# Side-chain changes in a minibinder against a bacterial GST-domain protein

The target was a bacterial glutathione S-transferase N-terminal domain-containing protein. Its binding site combined loops near both ends of the chain with helices bearing hydrophobic and charged side chains.

Target sequence: MLTLYYAPGACSMASHIALEETGAPYERQIVNLMQGEQTKPEYTKNVNPRGKVPALKTDDGMLTENVAILTYLARTFPDAKLLPTDTLGTARALSHMAYLSNTVHPAFTHIMRPGRFASDESAHENLKATGKENFWKLLQEIDGLLAGKDYVLGSQYSAADGYTLVFYGWGKRIGLPVEQLKNYTALKDRLVQRPAVKRVLEREQSPILQS

The binder was a helical miniprotein of 94 residues.

Starting sequence: SDEEAAERAASKFVSSKLYSEFQQRSYEAFSDYFSSSSGENASEEELEELLRKMRAIFEDILRKFQEENGELSEAEKEELREVRDIAMMALFNV

A model of the two together, with the target as the first chain:
Amino acid sequence: MLTLYYAPGACSMASHIALEETGAPYERQIVNLMQGEQTKPEYTKNVNPRGKVPALKTDDGMLTENVAILTYLARTFPDAKLLPTDTLGTARALSHMAYLSNTVHPAFTHIMRPGRFASDESAHENLKATGKENFWKLLQEIDGLLAGKDYVLGSQYSAADGYTLVFYGWGKRIGLPVEQLKNYTALKDRLVQRPAVKRVLEREQSPILQS
Amino acid sequence: SDEEAAERAASKFVSSKLYSEFQQRSYEAFSDYFSSSSGENASEEELEELLRKMRAIFEDILRKFQEENGELSEAEKEELREVRDIAMMALFNV
């Protein structure tokens, strides 16, 4: 039995969407990040010592990190076609997901958690301002990458699209004019038509469903 | 039924400009409050103060929503407060 540990609106939405796309039975457990549940021994000892979501409980142990979870689901449920199976297609999928994980996500974290990057409080407003500028530039970069494509990896939907959608939602959360991003918005509009995506967005009460 | 009415009220609220105002004012409170602390090292007292501020913002929004849409039942208000709680949690969720 698979169990997803997640928080509504966190990056764990990527894994949540992928699980819905599999059609497989799984359990969901909300981690209350507002009250610090992820820092308590019950979570850090039993689920994820890094105190983060997502985490996926499998019969063979715990998996952490979206990229790992999405790759695991793609191989465990090949009929769901979550990721390409050819060598170059797999490499390009991992390249995009690593960009999301290593570059796009941390730019947002500078905005929302400046104390992780500078202990001096006088630096926090600069980190937040610079982080917002950088995050916006990265969303524009994603918009450019989508030019001429229906999905981030090309003509076919993949789990990388659900992960990319997370950051459109984060831009909207902090008041960035994400609607100006024509290709990214077209991707969002296309993705929300998928029953699996819509179920997750409704369940997590995502602002992506709001006009 | 009372549950169906509450769900309709929540759906109408989530789609409204007042909910967008709640989200924006809550984000500003979150951003301002955590700028004046070490973020991850904020005390429990500092967190509770932020949560009280966001709940107060919501009560102002709820009052305005009722002025525009008519007085809500207690079941409808509770459903809107569940929406509030999820929106507040989302600010912490990355």

All structures and effects on binding were computed, not measured. Each mutant was built on, and compared with, the baseline, meaning the best design up to that point.

## E40I

In silico, the E40I mutant's affinity declined relative to the starting design. Binder Glu40, in a loop, had formed salt bridges with target Arg113 and Arg116. Isoleucine cannot pair with arginine, which probably explains the decline, although the mutant could not be placed reliably on the target. Glu40 stayed.

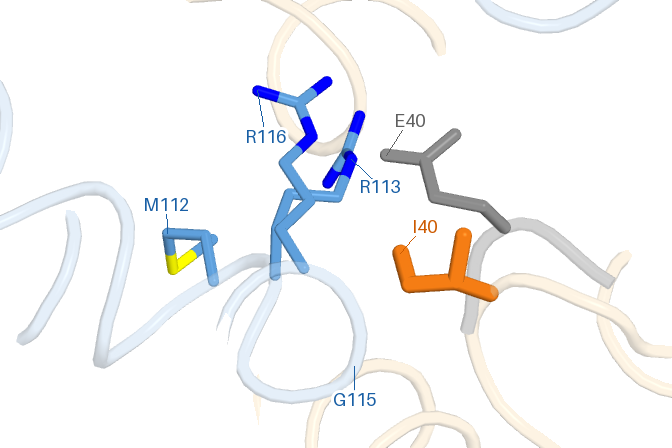
E40I is overlaid on the baseline pose near target Arg113 and Arg116, with the old side chain gray, the new one orange and target residues blue. The close-ups each come from a single predicted structure, whose polar contacts are dashed; the text goes by what most predictions agree on, which may be fewer bonds.

## S15R

With S15R in the sequence, predicted affinity was essentially unchanged. Binder Ser15, in helix 1, had no stable partner, and arginine only grazed target Leu209 and Gln210. Hydrogen bonds appeared elsewhere, to target Gln210 and Glu121, without a clear benefit, and the change was set aside.

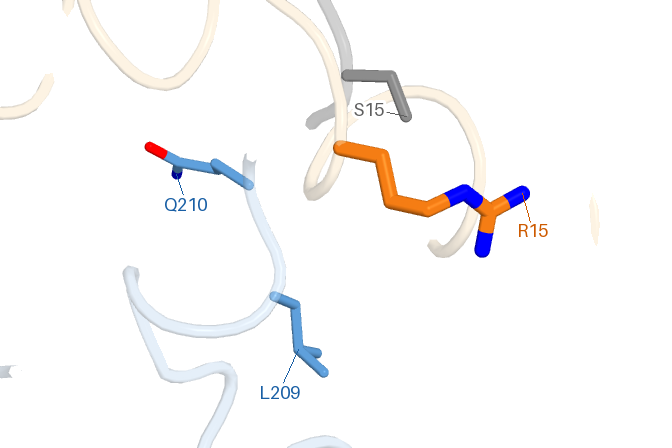
S15R is shown beside target Leu209 and Gln210.

## E40D

Per the model, E40D probably left recognition of the target intact. Aspartate is shorter than glutamate but preserved the salt bridges to target Arg113 and Arg116. Set beside E40I, this suggested that negative charge mattered more here than reach. The baseline kept glutamate.

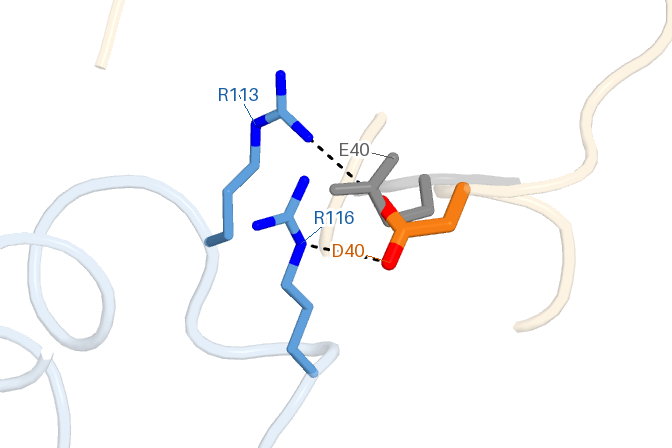
E40D is shown with target Arg113 and Arg116.

## I86K

The sequence containing I86K was predicted to bind about as tightly as the baseline. Binder Ile86, in helix 4, rested against target Gln205, and lysine did the same, plausibly through the hydrocarbon part of its side chain. Its charge found no salt-bridge partner, and the change was not kept.

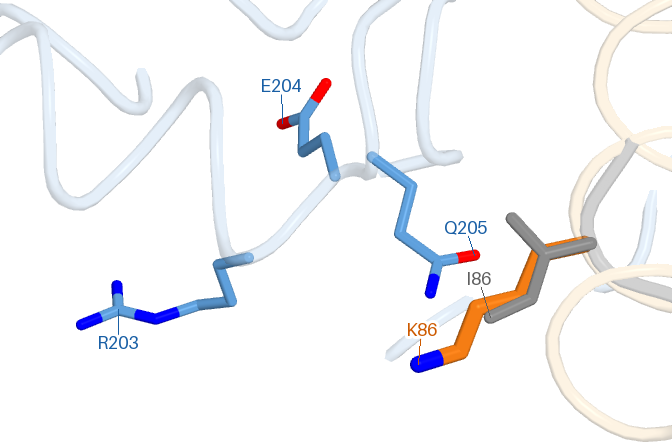
I86K is shown alongside target Arg203, Glu204 and Gln205.

## I86H

The I86H mutant's computed affinity was on par with the baseline. Histidine merely brushed target Glu204 and Gln205, while binder Phe34 gained contact with target Arg113. Close packing at position 86 therefore seemed dispensable. Isoleucine remained.

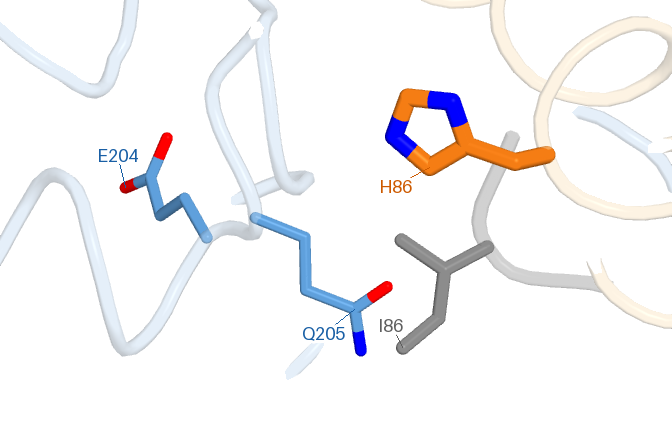
I86H is shown next to target Glu204 and Gln205.

## F92A

Once F92A was introduced, predicted affinity was lower. Binder Phe92, in helix 4, had lain against target Met34 and made a backbone hydrogen bond to target Arg113. Alanine retains the backbone but lacks the ring, so lost packing on methionine was the likely cause. The mutant's binding geometry was too uncertain to confirm this, and Phe92 stayed.

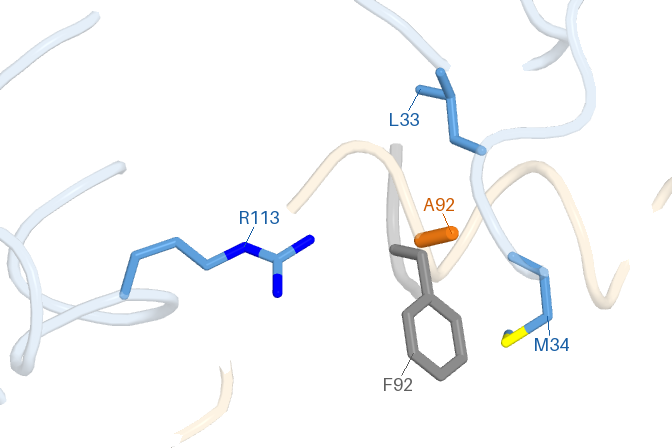
F92A is shown with target Leu33, Met34 and Arg113.

## V94L

According to the model, V94L probably preserved recognition. The binder's terminal Val94 had nestled against target Phe108, Met112 and Trp170, with a backbone hydrogen bond to Cys11. The larger leucine kept those hydrophobic partners and reached target Arg113, but lost the bond. Gains and losses may have cancelled, and valine was retained.

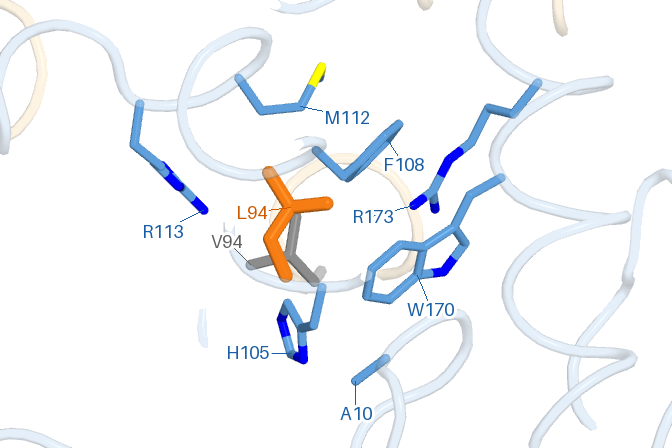
V94L is shown among target Phe108, Met112, Arg113 and Trp170.

## I86M

The I86M sequence bound with much the same modelled tightness as the baseline. Flexible methionine maintained contact with target Gln205 and extended to Pro8, but was not adopted. With lysine, histidine and methionine all tolerated, binder position 86 appeared permissive.

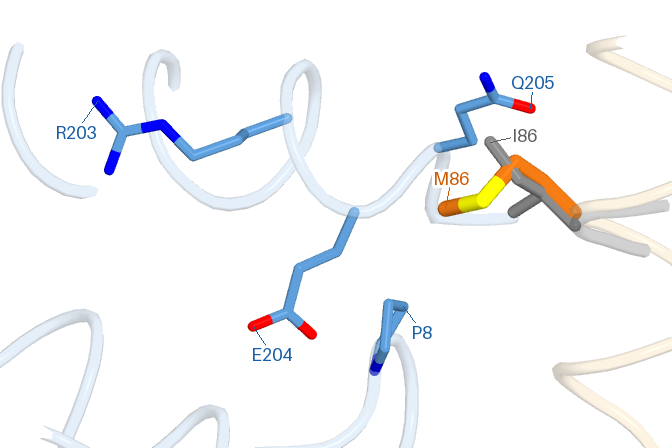
I86M is shown near target Pro8, Glu204 and Gln205.

## Q23H

In silico, the Q23H mutant's affinity improved over the baseline. Binder Gln23, in helix 2, had only skimmed target Pro207 and Gln210, whereas histidine settled against Pro207. Aromatic rings pack well on proline, which may account for the gain.

Nearby, binder Val14 and Tyr19 engaged target Gln205, and binder Ser20 hydrogen-bonded to target Gln210, although the binder's tail lost backbone hydrogen bonds. Q23H entered the baseline.

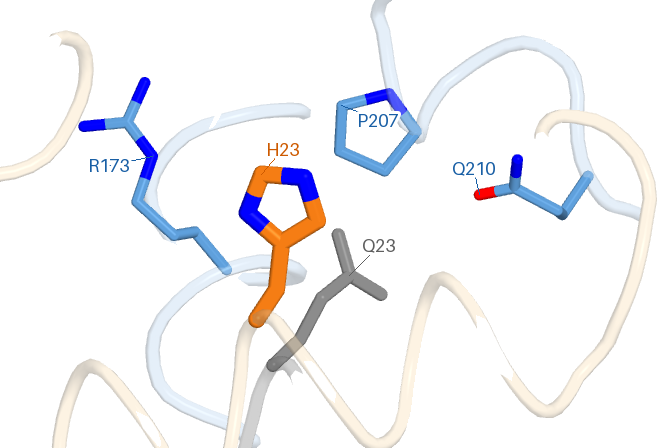
Q23H is shown with target Arg173, Pro207 and Gln210.

## Q24R

With Q24R added, predicted affinity was higher. At this helix 2 position, glutamine and arginine both lay against target Gly175, and no new salt bridge appeared. The contacts did not explain the improvement. Q24R was carried forward with Q23H.

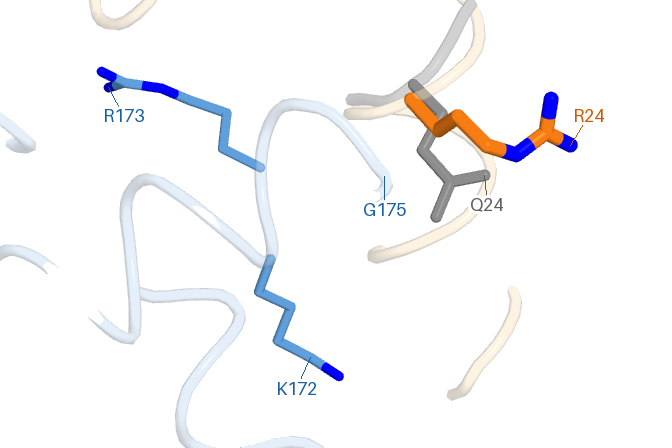
Q24R is shown beside target Lys172, Arg173 and Gly175.

## A90T

Per the model, A90T probably impaired recognition. Binder Ala90, in helix 4, had fitted against target Arg173 and made a backbone hydrogen bond to it. Threonine kept the bond but lost the packing, and binder Tyr19 and His23 came away from target Pro207. The branched side chain may have shifted the fit at a cost that new hydrogen bonds elsewhere could not repay. Alanine stayed.

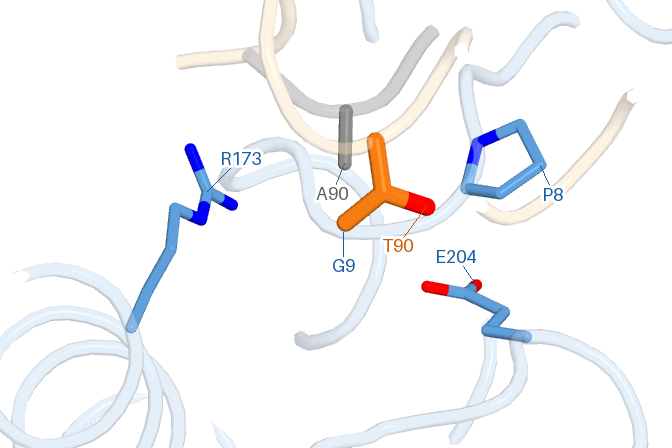
A90T is shown with target Pro8, Gly9, Arg173 and Glu204.

## Y27G

The sequence containing Y27G was predicted to bind far more loosely. Binder Tyr27, in helix 2, had covered a hydrophobic patch formed by target Ile111, Met112 and Ile174, while glycine scarcely reached Met112. Uncovering that patch probably caused much of the loss, and glycine also tends to destabilize helices. A new salt bridge from binder Asp32 to target Lys128 did not compensate, so Tyr27 was retained.

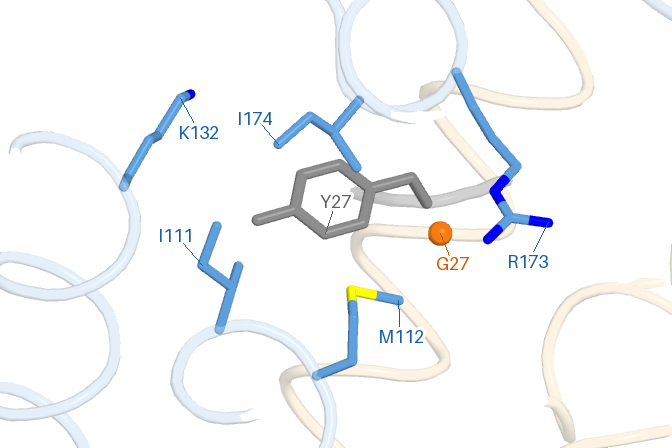
Y27G is shown facing target Ile111, Met112 and Ile174.

## S15R on the Q23H+Q24R baseline

On this baseline, the S15R mutant's computed affinity improved. Binder Ser15 now shared a backbone hydrogen bond with target Ser211. Arginine preserved it, lay along target Leu209 and formed a salt bridge with target Glu202.

The same change had been neutral in the starting design. The intervening changes may have positioned helix 1 so that arginine could reach its partners, an example of how a side chain's value can depend on its background. S15R joined the baseline.

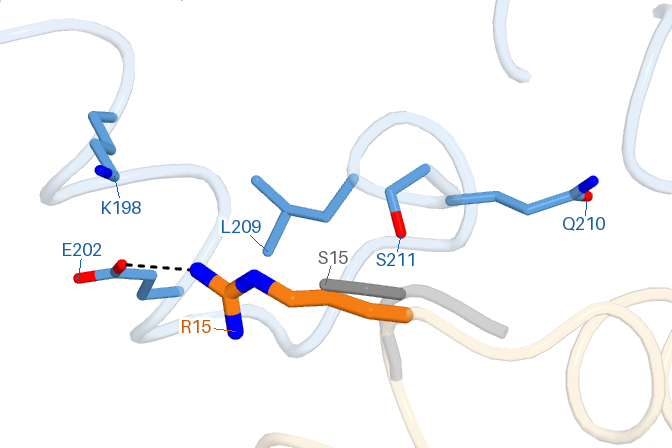
S15R is shown with target Glu202, Leu209 and Ser211.

## S20K

Once S20K was present, predicted affinity was far lower. Binder Ser20, in helix 2, had hydrogen-bonded to target Gln210, but lysine bonded to the backbone of target Ser211 instead. Binder Arg15 lost its salt bridge to target Glu202, and binder Val14 left target Gln205 and Leu209. The long, charged side chain apparently disturbed this whole corner of the interface. Serine stayed.

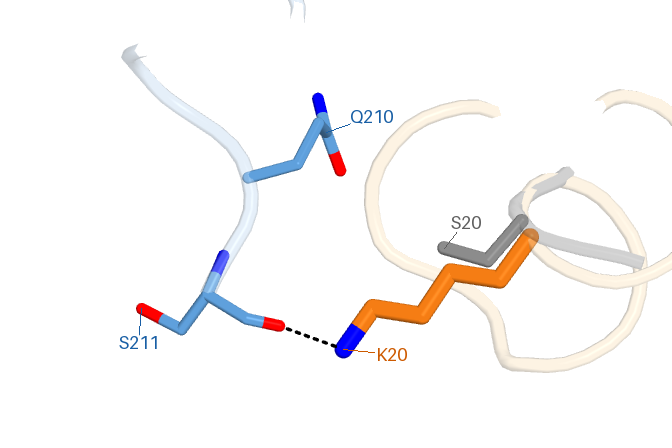
S20K is shown near target Gln210 and Ser211, with the old binder overlaid on the new pose.

## R24V+F34T

According to the model, R24V+F34T probably enhanced recognition. Both changes lay in helix 2. Binder Val24 sat against target Gly175, as arginine had. Binder Thr34, like the phenylalanine before it, made only glancing contact around target Met112, His124 and Lys128, now brushing Pro114 rather than Arg113. These contacts offered no clear explanation, and neither change was tested alone, so neither could take the credit. Both were kept.

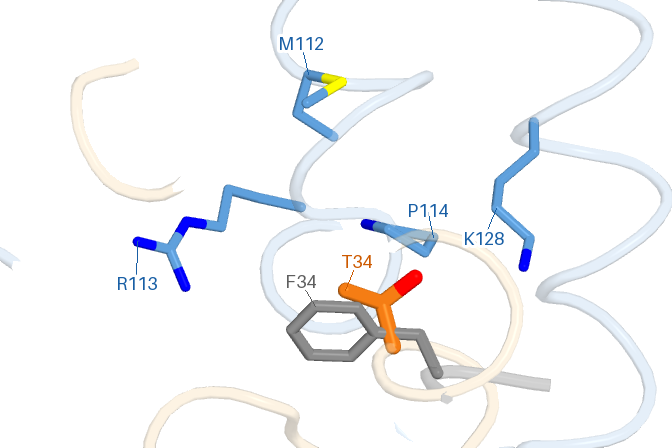
F34T is shown with target Met112, Arg113, Pro114 and Lys128.

## S38Q

The S38Q sequence was expected to bind about as tightly as the baseline. Binder Ser38, in a loop, had no consistent target contact, and the longer glutamine only just reached target Glu121. The position seemed peripheral, and the change was not kept.

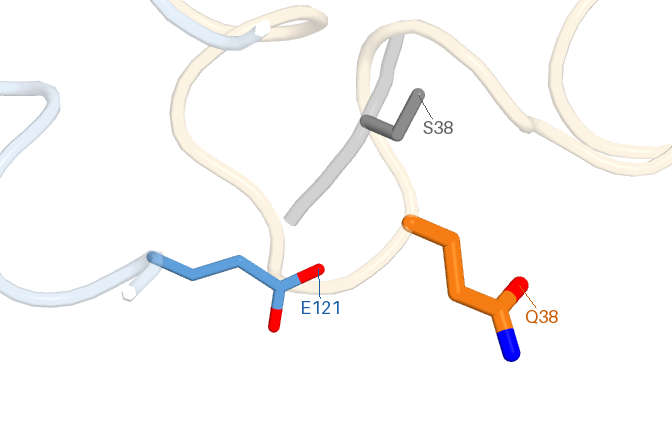
S38Q is shown near target Glu121, with the old binder overlaid on the new pose.

## S15R+Q23H+Q24V+F34T

The best design overall differed from the start by S15R+Q23H+Q24V+F34T, with position 24 having passed through arginine. Its predicted binding was far better than the start's, and its interface was modelled with confidence.

Final sequence: SDEEAAERAASKFVRSKLYSEFHVRSYEAFSDYTSSSSGENASEEELEELLRKMRAIFEDILRKFQEENGELSEAEKEELREVRDIAMMALFNV

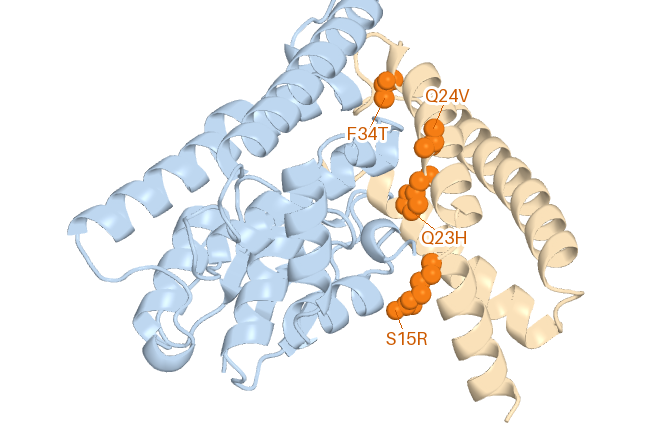
The final complex shows the target in pale blue and the binder in pale orange, with side chains that differ from the start as orange spheres.

## What this target wants from a binder

The predictions favored large aromatic side chains at binder positions 27 and 92, with Tyr27 over target Ile111, Met112 and Ile174, and Phe92 against target Met34. Either valine or leucine served at position 94, beside target Phe108 and Met112. They also favored an acidic residue at position 40, near target Arg113 and Arg116.

Along the target's C-terminal stretch, the preferred binder residues were His23 against Pro207, a small hydrogen-bonding Ser20 beside Gln210 and, once positions 23 and 24 had changed, Arg15 paired with Glu202. Binder Val24 and Thr34 were supported only as a pair, while positions 38 and 86 tolerated the changes tried.

The predictions argued against stripping the ring from position 27 or 92, replacing the acid at 40 with a hydrophobic residue, or enlarging Ser20 to lysine or Ala90 to threonine.